# An antibody Fv against a GAF domain: the interface, residue by residue

The target is a GAF domain-containing protein from Actinomycetota: MDERQQLAVEALRNETTLPGLLHAATRELVEVVDGLACTISRVVGDVLIQVAEHARDGRTLVLGHGYLISDFPLTGTALQQAQPKLVSLLDPNPDPREAVLLAELKLDSLLMLPLLGPAGPWGLAEIYVNGRRFDEKDLARAGVVAAAFGERLANLPAPASAR

The starting Fv: VH: QVQLVQSGAEVKKPGASVKVSCKASGYTSDEALINWMRQAPGQGLEWMGWIIVLDGITKYADKFQGRVTFTLDTSISTAYMELSRLRSDDTAVYYCARTHFRRPGEEYWGQGTLVTVSS VL: DVVMTQSPLSLPVTLGQPASISCRSSQSLVNVIGYTYLHWYLQKPGQSPQLLIYKVSNRVSGVPDRFSGSGSGTDFTLKISRVEAEDVGVYYCMQSLTNPYTFGQGTKLEIK

Folding the sequences together gives this model.
């Protein structure tokens, strides 16, 4: 792991609450890939619900309170295979549903990164950048952070107010 | 089919806290949100936030951030809303509503809980 | 905050006659993937609110087909083709696109 990845992993390990962990994860995913923005959505059945976001330019990435995974075939494939997927408007023939999303958000490229829990996909991180594509180094760096997220999620202390 | 039963009315002094319970009975699915709303006497509805039933992820309206906490006790199918540092303008009927993610027409409301804040 | 403006705020109606309630949002309620997050609720006297119509035009199961919703973007309408006594109450539009979710002021429907 390089220094940026080590700092990201340590930032996640230091979080003691789920909201803190989610915020740190969106921030650190943007940092390790020099991205513009990141969202994290919770997978509940066939629905994605956005639960966290971060953007360097302060923009809001609003997807509403939920949408069907089946409406986005490439997203569904990423979650089913537990594998990251890349989409870019800089490519000649991007996935049509993701391309519409990117165009509406005014963003060029998307890295879809499953966040895994013990029973399979827990959530999905979506990382965005302008002016370039994501590459294999980005995938590897984001993957290290995603793995640290899954580990910390499993080890979070019980919340004090849940009694 | 699904019923949400809320805890009884409360009278509180300014500065106190209140915790309202919302118990689900009947067939329920963990593919649901619980929204919390309130309605001041003679006024309209105000959304306070939601909690995801599956694992307790919350979203709070900014107005209530720092004063409200939603929690779950899944062993008894009960959600809680706690509002702290009460003021007289927090006097309202508080509602929980359970909405299924994939079947948005499946939405059930509790009967409401009157919280009166008076000096 | 998205402001939801209903018109009229008071709606006296004769039994069997149509009724129409307007709701306007201060910004578009369409998300980036084309879903419109506008809903209609009825609060009958002494009862909790109940969802009537979700995402503009979808009736909840058990809601009579005399209720219909329409609209797009920022302008929405709830129609009741023939008002019945059981339709009395306060109608709210509600948006669930952005935090905070917001309700209209309510339209009180009464039989005159």
């Amino acid at each position: 792991m390089d220094e940026r990845q080590q700092l990201a992993v340590e930032a996640l390990r230091n979080e003691t609450t789920l909201p803190g962990l989610l915020h740190a994860a969106t921030r650190e995913l943007v940092e390790v890939v020099d991205g513009l923005a990141c969202t994290i959505s919770r997978v509940v059945g066939d629905v994605l619900i956005q639960v966290a976001e971060h953007a360097r330019d302060g923009r809001t990435l609003v997807l509403g309170h939920g949408y069907l995974i089946s409406d986005f075939p490439l997203t569904g494939t990423a979650l089913q295979q537990a594998q990251p997927k890349l989409v870019s408007l800089l490519d000649p023939n991007p996935d049509p549903r993701e391309a519409v999303l990117l165009a509406e958000l005014k963003l060029d490229s998307l890295l879809m990164l499953p966040l895994l829990g013990p029973a399979g996909p827990w959530g999905l991180a979506e990382i965005y950048v302008n002016g370039r594509r994501f590459d294999e180094k980005d995938l590897a760096r984001a993957g290290v952070v995603a793995a640290a997220f899954g580990e910390r999620l499993a080890n979070l202390p019980a919340p004090a107010s849940a009694r | 089919q699904v019923q949400l039963v809320q805890s009884g009315a409360e009278v509180k002094k300014p500065g106190a806290s209140v915790k309202v319970s919302c118990k689900a009975s009947g067939y329920t699915s963990d593919e649901a949100l619980i929204n919390w709303m309130r309605q001041a006497p003679g006024q309209g509805l105000e959304w306070m936030g939601w909690i995801i039933v599956l694992d307790g992820i919350t979203k709070y309206a900014d107005k209530f951030q720092g004063r409200v906490t939603f929690t779950l006790d899944t062993s008894i199918s009960t959600a809680y809303m706690e509002l702290s540092r009460l003021r007289s303008d927090d006097t309202a009927v508080y509602y929980c509503a359970r909405t299924h993610f994939r079947r948005p027409g499946e939405e059930y409301w509790g009967q409401g809980t009157l919280v009166t804040v008076s000096s | 905050d998205v402001v939801m403006t209903q018109s009229p705020l008071s709606l006296p109606v004769t039994l069997g006659q149509p009724a129409s309630i307007s709701c306007r949002s201060s910004q578009s309620l369409v998300n980036v993937i084309g879903y419109t997050y506008l809903h209609w609720y009825l609060q009958k006297p002494g009862q909790s609110p109940q969802l009537l119509i979700y995402k503009v035009s979808n009736r909840v199961s058990g809601v009579p087909d005399r209720f219909s919703g329409s609209g797009s973007g920022t302008d929405f309408t709830l129609k009741i083709s023939r008002v019945e006594a059981e339709d009395v109450g306060v109608y709210y539009c509600m948006q669930s696109l952005t935090n905070p979710y917001t309700f209209g002021q309510g339209t009180k429907l009464e039989i005159k």

The starting heavy chain covers a strand surface on the target, where Val44, Val47, Ile49, Val51 and Trp122 lie near the charged Arg42. The light chain follows the target loop from Val62 to Gly66 and reaches Tyr67, Asp71, Phe72 and a helix bearing Leu101 and Glu104. Numbering is sequential along each chain and follows no antibody scheme. Every structure and outcome here is computed, and none is measured.

Each variant is built on the baseline, the best design so far, and compared with it.

## CDR-L1 and the heavy-chain loops

Heavy-chain I34V with light-chain I33V leaves predicted binding about the same. Heavy-chain position 34 has no steady target contact with either side chain. Light-chain Ile33 rests against target Tyr67 and Phe72, while the shorter valine keeps only Phe72, suggesting that its Tyr67 contact is dispensable. The starting design remains the baseline.

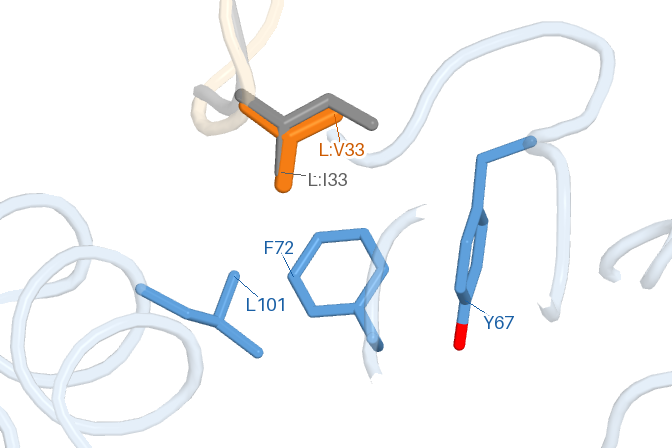
Light-chain I33V near target Tyr67, Phe72 and Leu101, with the old side chain gray, the new one orange and target residues blue. Only one of the repeated predictions is pictured each time, with dashes for its possible hydrogen bonds; only those that persist from model to model count as bonds in the text.

Heavy-chain I57M with light-chain Y37I is a poorer predicted binder. In the baseline, heavy-chain Ile57 nestles among target Leu18, Arg42, Val51 and Trp122, while light-chain Tyr37 lies along target Gly64 and His65 and hydrogen-bonds to the Gly66 backbone. The variant cannot be placed reliably. Methionine is more flexible than isoleucine, and isoleucine lacks tyrosine's hydroxyl, so either edit could be responsible. Neither is kept.

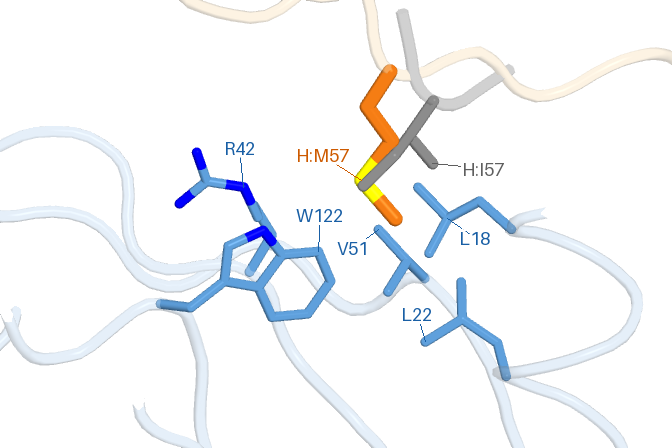
Heavy-chain I57M among target Leu18, Leu22, Arg42, Val51 and Trp122.

Pairing heavy-chain D30K with light-chain Y35F also gives a poorer predicted binder, and both edits are dropped. Heavy-chain Asp30 only grazes target Val44, whereas light-chain Tyr35 contacts target Tyr67 and hydrogen-bonds to Asp71. Phenylalanine cannot make that bond, but this loss cannot be separated from the heavy-chain charge reversal, and the variant's pose is uncertain.

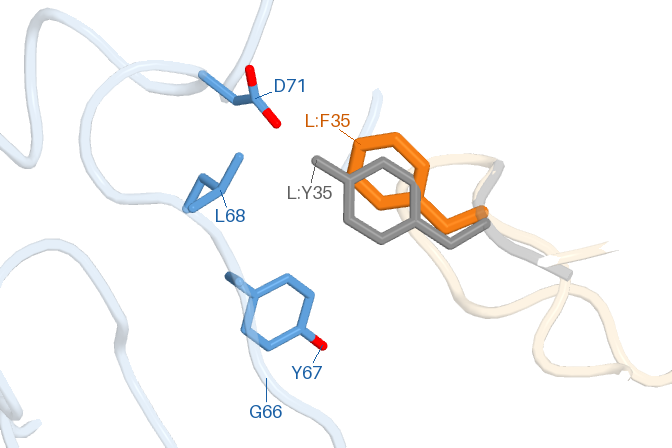
Light-chain Y35F beside target Gly66, Tyr67, Leu68 and Asp71.

The variant with heavy-chain I52D and F101Y is a poorer predicted binder and is set aside. Ile52 in CDR-H2 leans on target Arg42, and Phe101 in CDR-H3 covers target Val44, Val47 and Ile49. Aspartate might in principle pair with the arginine, but no dependable pose emerges. Both edits add polarity where nonpolar side chains were packing, a plausible cost.

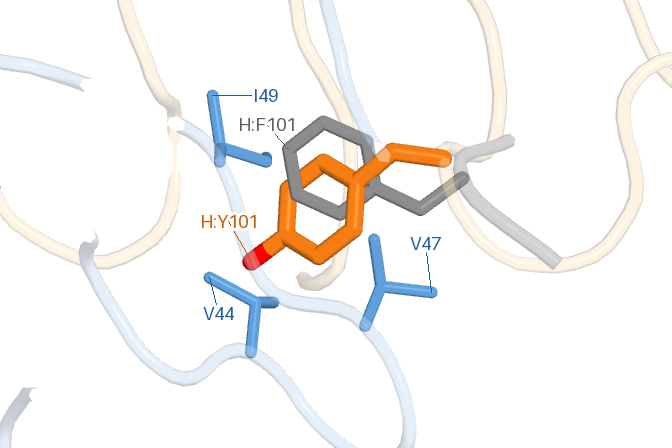
Heavy-chain F101Y, overlaid on the baseline pose, with target Val44, Val47 and Ile49.

## The light chain around target Gly64 and Phe72

Light-chain N31D with L97Y is a far better predicted binder and becomes the baseline. Asn31 in CDR-L1 touches target Leu63 and hydrogen-bonds to its backbone, whereas Asp31 sits against target His65. In CDR-L3, the contact of Leu97 with target Val62 gives way to a backbone-to-backbone hydrogen bond between Tyr97 and target Gly64.

The pose shifts as well. Light-chain Tyr37 gains a hydrogen bond to target His65, light-chain Tyr101 gains one to the Gly64 backbone, and heavy-chain Leu54 meets target Val44. Light-chain Ile33 and Tyr35 leave target Tyr67, and Tyr35 loses its bond to Asp71. A better fit along the target loop may explain the gain, though neither edit can be credited alone.

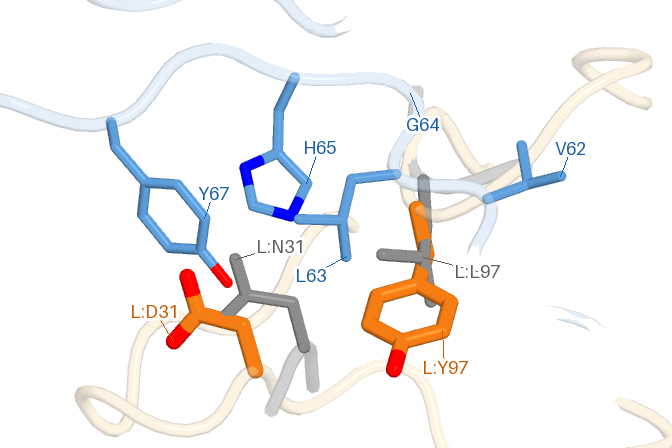
Light-chain L97Y and N31D with target Val62, Leu63, Gly64, His65 and Tyr67.

Heavy-chain G56T with light-chain I33L is a far poorer predicted binder, so the baseline stands. Light-chain Leu33 keeps isoleucine's contact with target Phe72 and adds Asp71, while heavy-chain position 56 has no steady contact before or after. Elsewhere, heavy-chain Leu54 leaves target Val44 and light-chain Tyr101 loses its packing against Gly64, although other contacts form. These exchanges do not clearly explain so large a drop. CDR-H2 may need glycine's backbone freedom, or leucine may fit CDR-L1 badly.

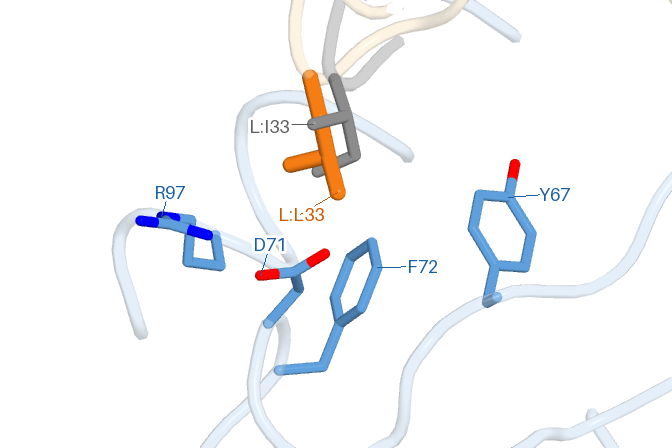
Light-chain I33L near target Tyr67, Asp71, Phe72 and Arg97.

Light-chain V32E alone makes a far poorer predicted binder and is discarded. Val32 sits against Leu101 and Glu104 on the target helix. The variant has no trustworthy pose, but glutamate would probably put a negative charge beside both a hydrophobic side chain and another acid.

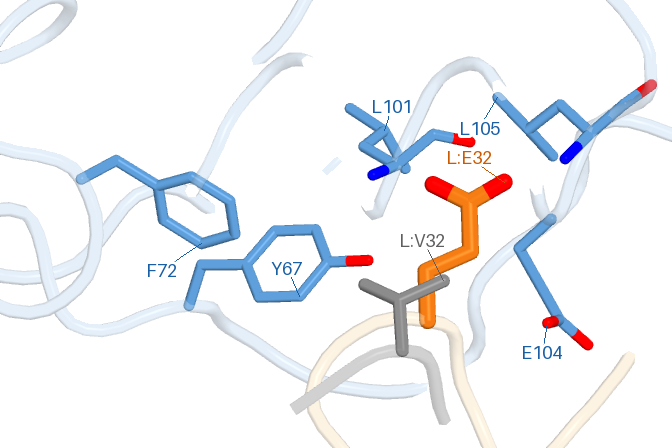
Light-chain V32E, overlaid on the baseline pose, with target Tyr67, Phe72, Leu101, Glu104 and Leu105.

With light-chain V32L and Y97N, the design is again a far poorer predicted binder, and neither edit is kept. Leu32 retains target Leu101, loses Glu104 and reaches Leu63 and Leu105. Asn97 preserves the backbone bond to target Gly64, so that bond alone is evidently insufficient. Extra bulk at position 32 or the missing ring at 97 could matter, and the contacts do not settle which.

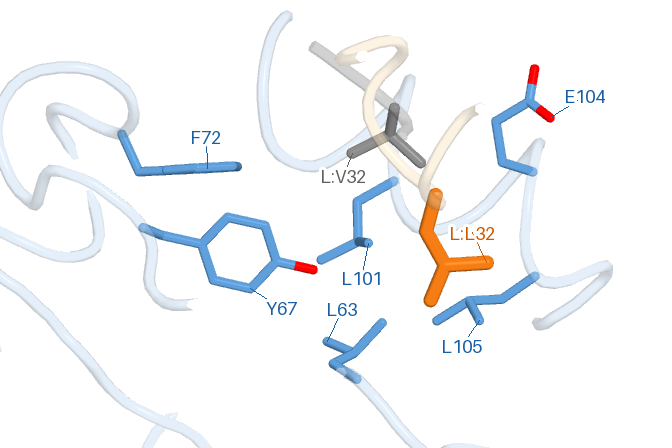
Light-chain V32L among target Leu63, Tyr67, Phe72, Leu101, Glu104 and Leu105.

Heavy-chain A32I with light-chain Y101R is a comparable predicted binder, leaving the baseline unchanged. Heavy-chain position 32 makes no steady contact either way. Light-chain Arg101 still hydrogen-bonds to the target Gly64 backbone, though without tyrosine's packing, and heavy-chain Arg102 stops packing against target Asp46. The hydrogen bond may matter more here than the ring.

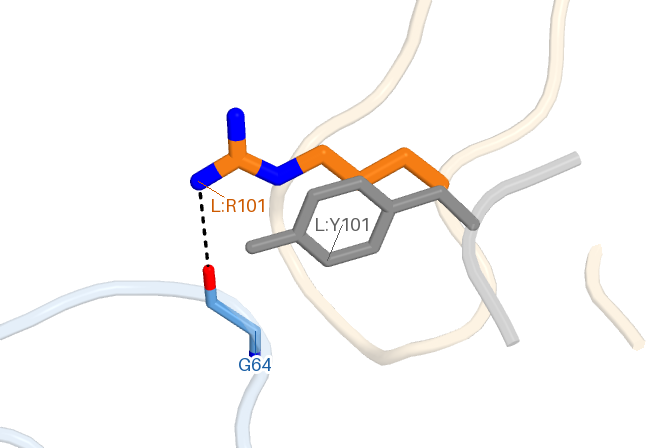
Light-chain Y101R beside target Gly64.

## CDR-H2, CDR-L3 and CDR-H3

Heavy-chain I52V is a far poorer predicted binder and is not carried forward. In this baseline Ile52 touches target Ile49, while valine, one carbon smaller, makes no steady contact. Light-chain Tyr97 picks up target Val62 without making up the loss. The heavy chain seems to need more reach here than valine offers.

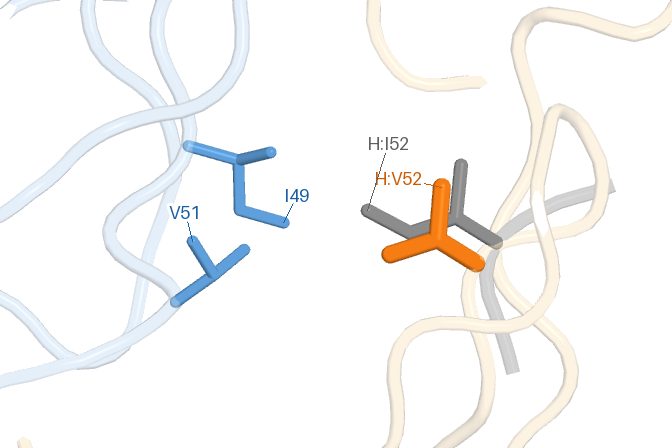
Heavy-chain I52V near target Ile49 and Val51.

Light-chain N99L yields a better predicted binder, which becomes the baseline. Asn99 only brushes target Val62, whereas leucine settles against Val62 and Gly64. Heavy-chain Lys59 also gains contact with target Val51. The likely benefit is that a nonpolar side chain now covers the hydrophobic valine in the target loop.

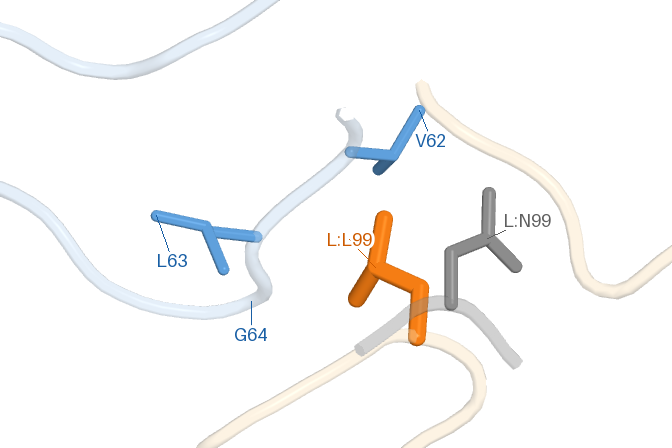
Light-chain N99L beside target Val62, Leu63 and Gly64.

Heavy-chain I52L with F101I is a better predicted binder, and both edits enter the baseline. Position 52 trades target Ile49 for Arg42, while Ile101 keeps phenylalanine's contacts with target Val44 and Ile49 and adds Val47. Heavy-chain Leu54 meets target Arg42 as heavy-chain Ile57 leaves it, and heavy-chain Arg102 reaches target Gly45. Branched aliphatic side chains appear to fit these strands well, though each edit's share is unknown.

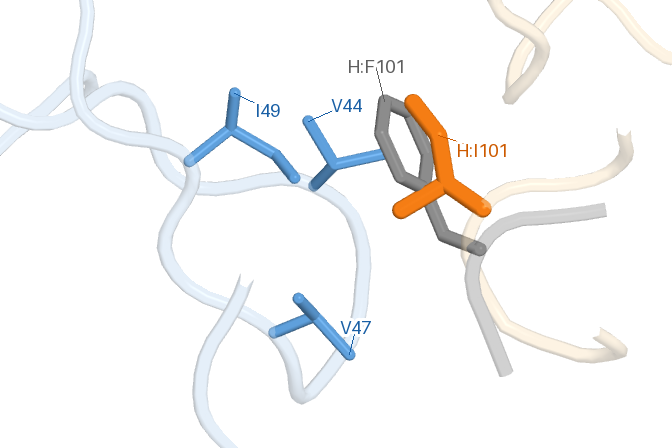
Heavy-chain F101I with target Val44, Val47 and Ile49.

## Around target Val44, Val62 and Asp71

Combining heavy-chain E31D with light-chain L99A gives a poorer predicted binder, so the baseline holds. Heavy-chain Asp31 touches target Val44 as glutamate does, but light-chain Ala99 loses target Val62 and scarcely reaches Gly64. Heavy-chain Lys59 also loses target Val51 and a salt bridge to Glu53. This fits the earlier benefit of leucine at light-chain 99, although E31D may contribute.

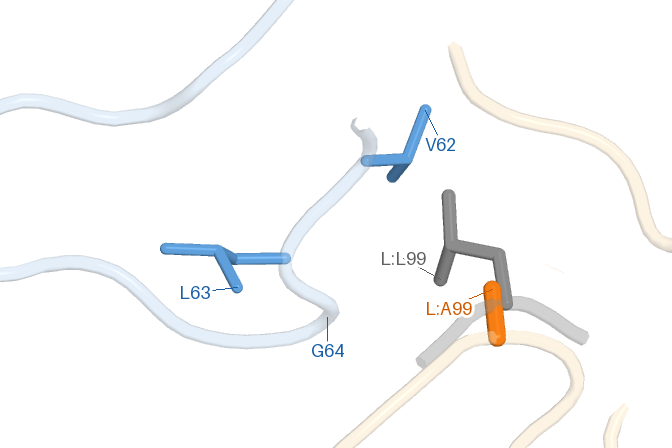
Light-chain L99A beside target Val62, Leu63 and Gly64.

Heavy-chain E31W with L54K is a far poorer predicted binder and is dropped. In the baseline, Glu31 rests on target Val44 and Leu54 on target Arg42. The variant's placement is too uncertain to show new contacts. Lysine may be repelled by the arginine, and tryptophan may crowd the strand.

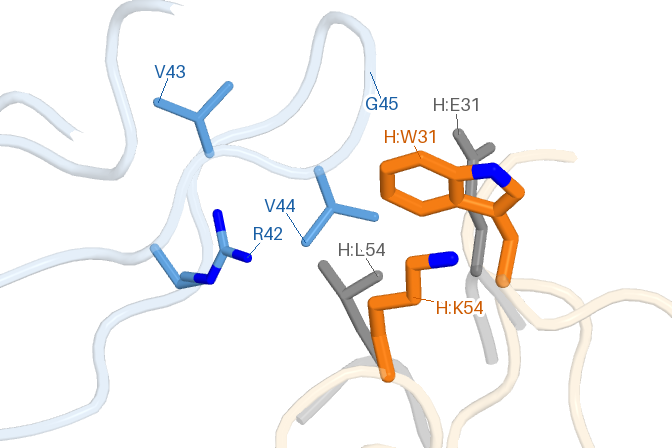
Heavy-chain E31W and L54K, overlaid on the baseline pose, with target Arg42, Val43, Val44 and Gly45.

Light-chain Y35H leaves predicted binding about level and is not adopted. Tyr35 again hydrogen-bonds to target Asp71 in this baseline, and histidine does the same, which may explain the tolerance. Elsewhere there are gains and losses: heavy-chain Asp55 meets target Leu18, for example, while heavy-chain Lys59 loses its salt bridge to target Glu53.

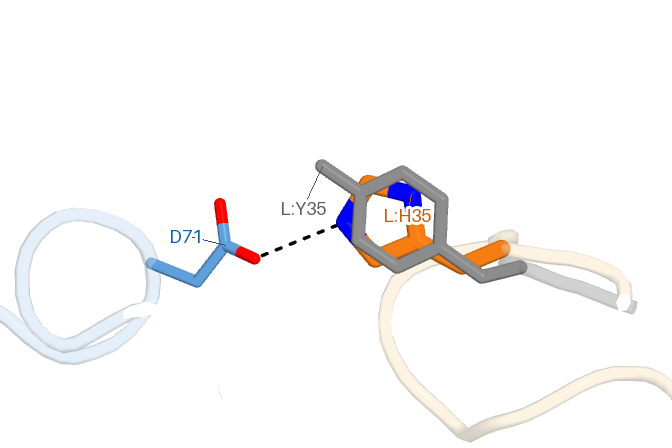
Light-chain Y35H beside target Asp71.

## The whole interface

The best design, a far better predicted binder than the start, carries heavy-chain I52L and F101I with light-chain N31D, L97Y and N99L: VH: QVQLVQSGAEVKKPGASVKVSCKASGYTSDEALINWMRQAPGQGLEWMGWILVLDGITKYADKFQGRVTFTLDTSISTAYMELSRLRSDDTAVYYCARTHIRRPGEEYWGQGTLVTVSS VL: DVVMTQSPLSLPVTLGQPASISCRSSQSLVDVIGYTYLHWYLQKPGQSPQLLIYKVSNRVSGVPDRFSGSGSGTDFTLKISRVEAEDVGVYYCMQSYTLPYTFGQGTKLEIK

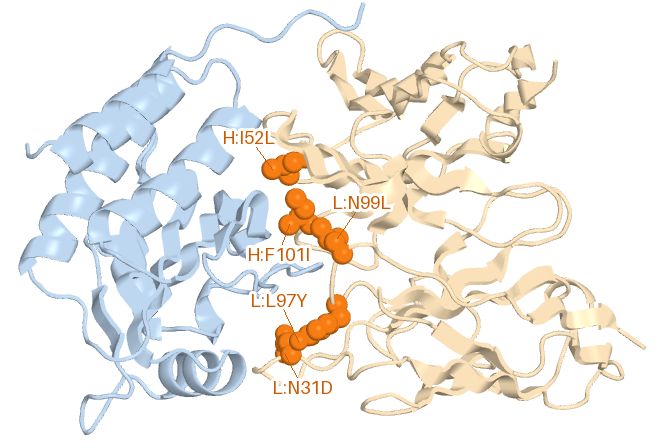
The final complex, with the target pale blue, the binder pale orange and side chains that differ from the start as orange spheres.

This interface is modelled with confidence. Over the target strands, the predictions favor nonpolar heavy-chain residues with enough reach: Ile101 on target Val44, Val47 and Ile49, Leu52 and Leu54 along Arg42, and Ile57 among Leu18, Leu22, Val51 and Trp122. Around them, heavy-chain Asp55, Lys59 and Arg102 form salt bridges with target Arg42, Glu53 and Asp46, respectively.

Along the target loop, the predictions favor light-chain Asp31 and Tyr97 as a pair, with Leu99 covering target Val62. Light-chain Tyr37 hydrogen-bonds to target His65, and light-chain positions 35 and 101 appear to accept alternative hydrogen-bond donors for target Asp71 and Gly64. Against the target helix, the small, nonpolar light-chain Val32 is preferred.

The clearest things to avoid, each shown by a single edit, are glutamate at light-chain 32 and shortening heavy-chain 52 to valine. Paired edits also argue, less directly, against adding polarity at heavy-chain 52, 54 or 101, replacing heavy-chain Gly56, removing the donors at light-chain 35 or 37, and shrinking light-chain Leu99.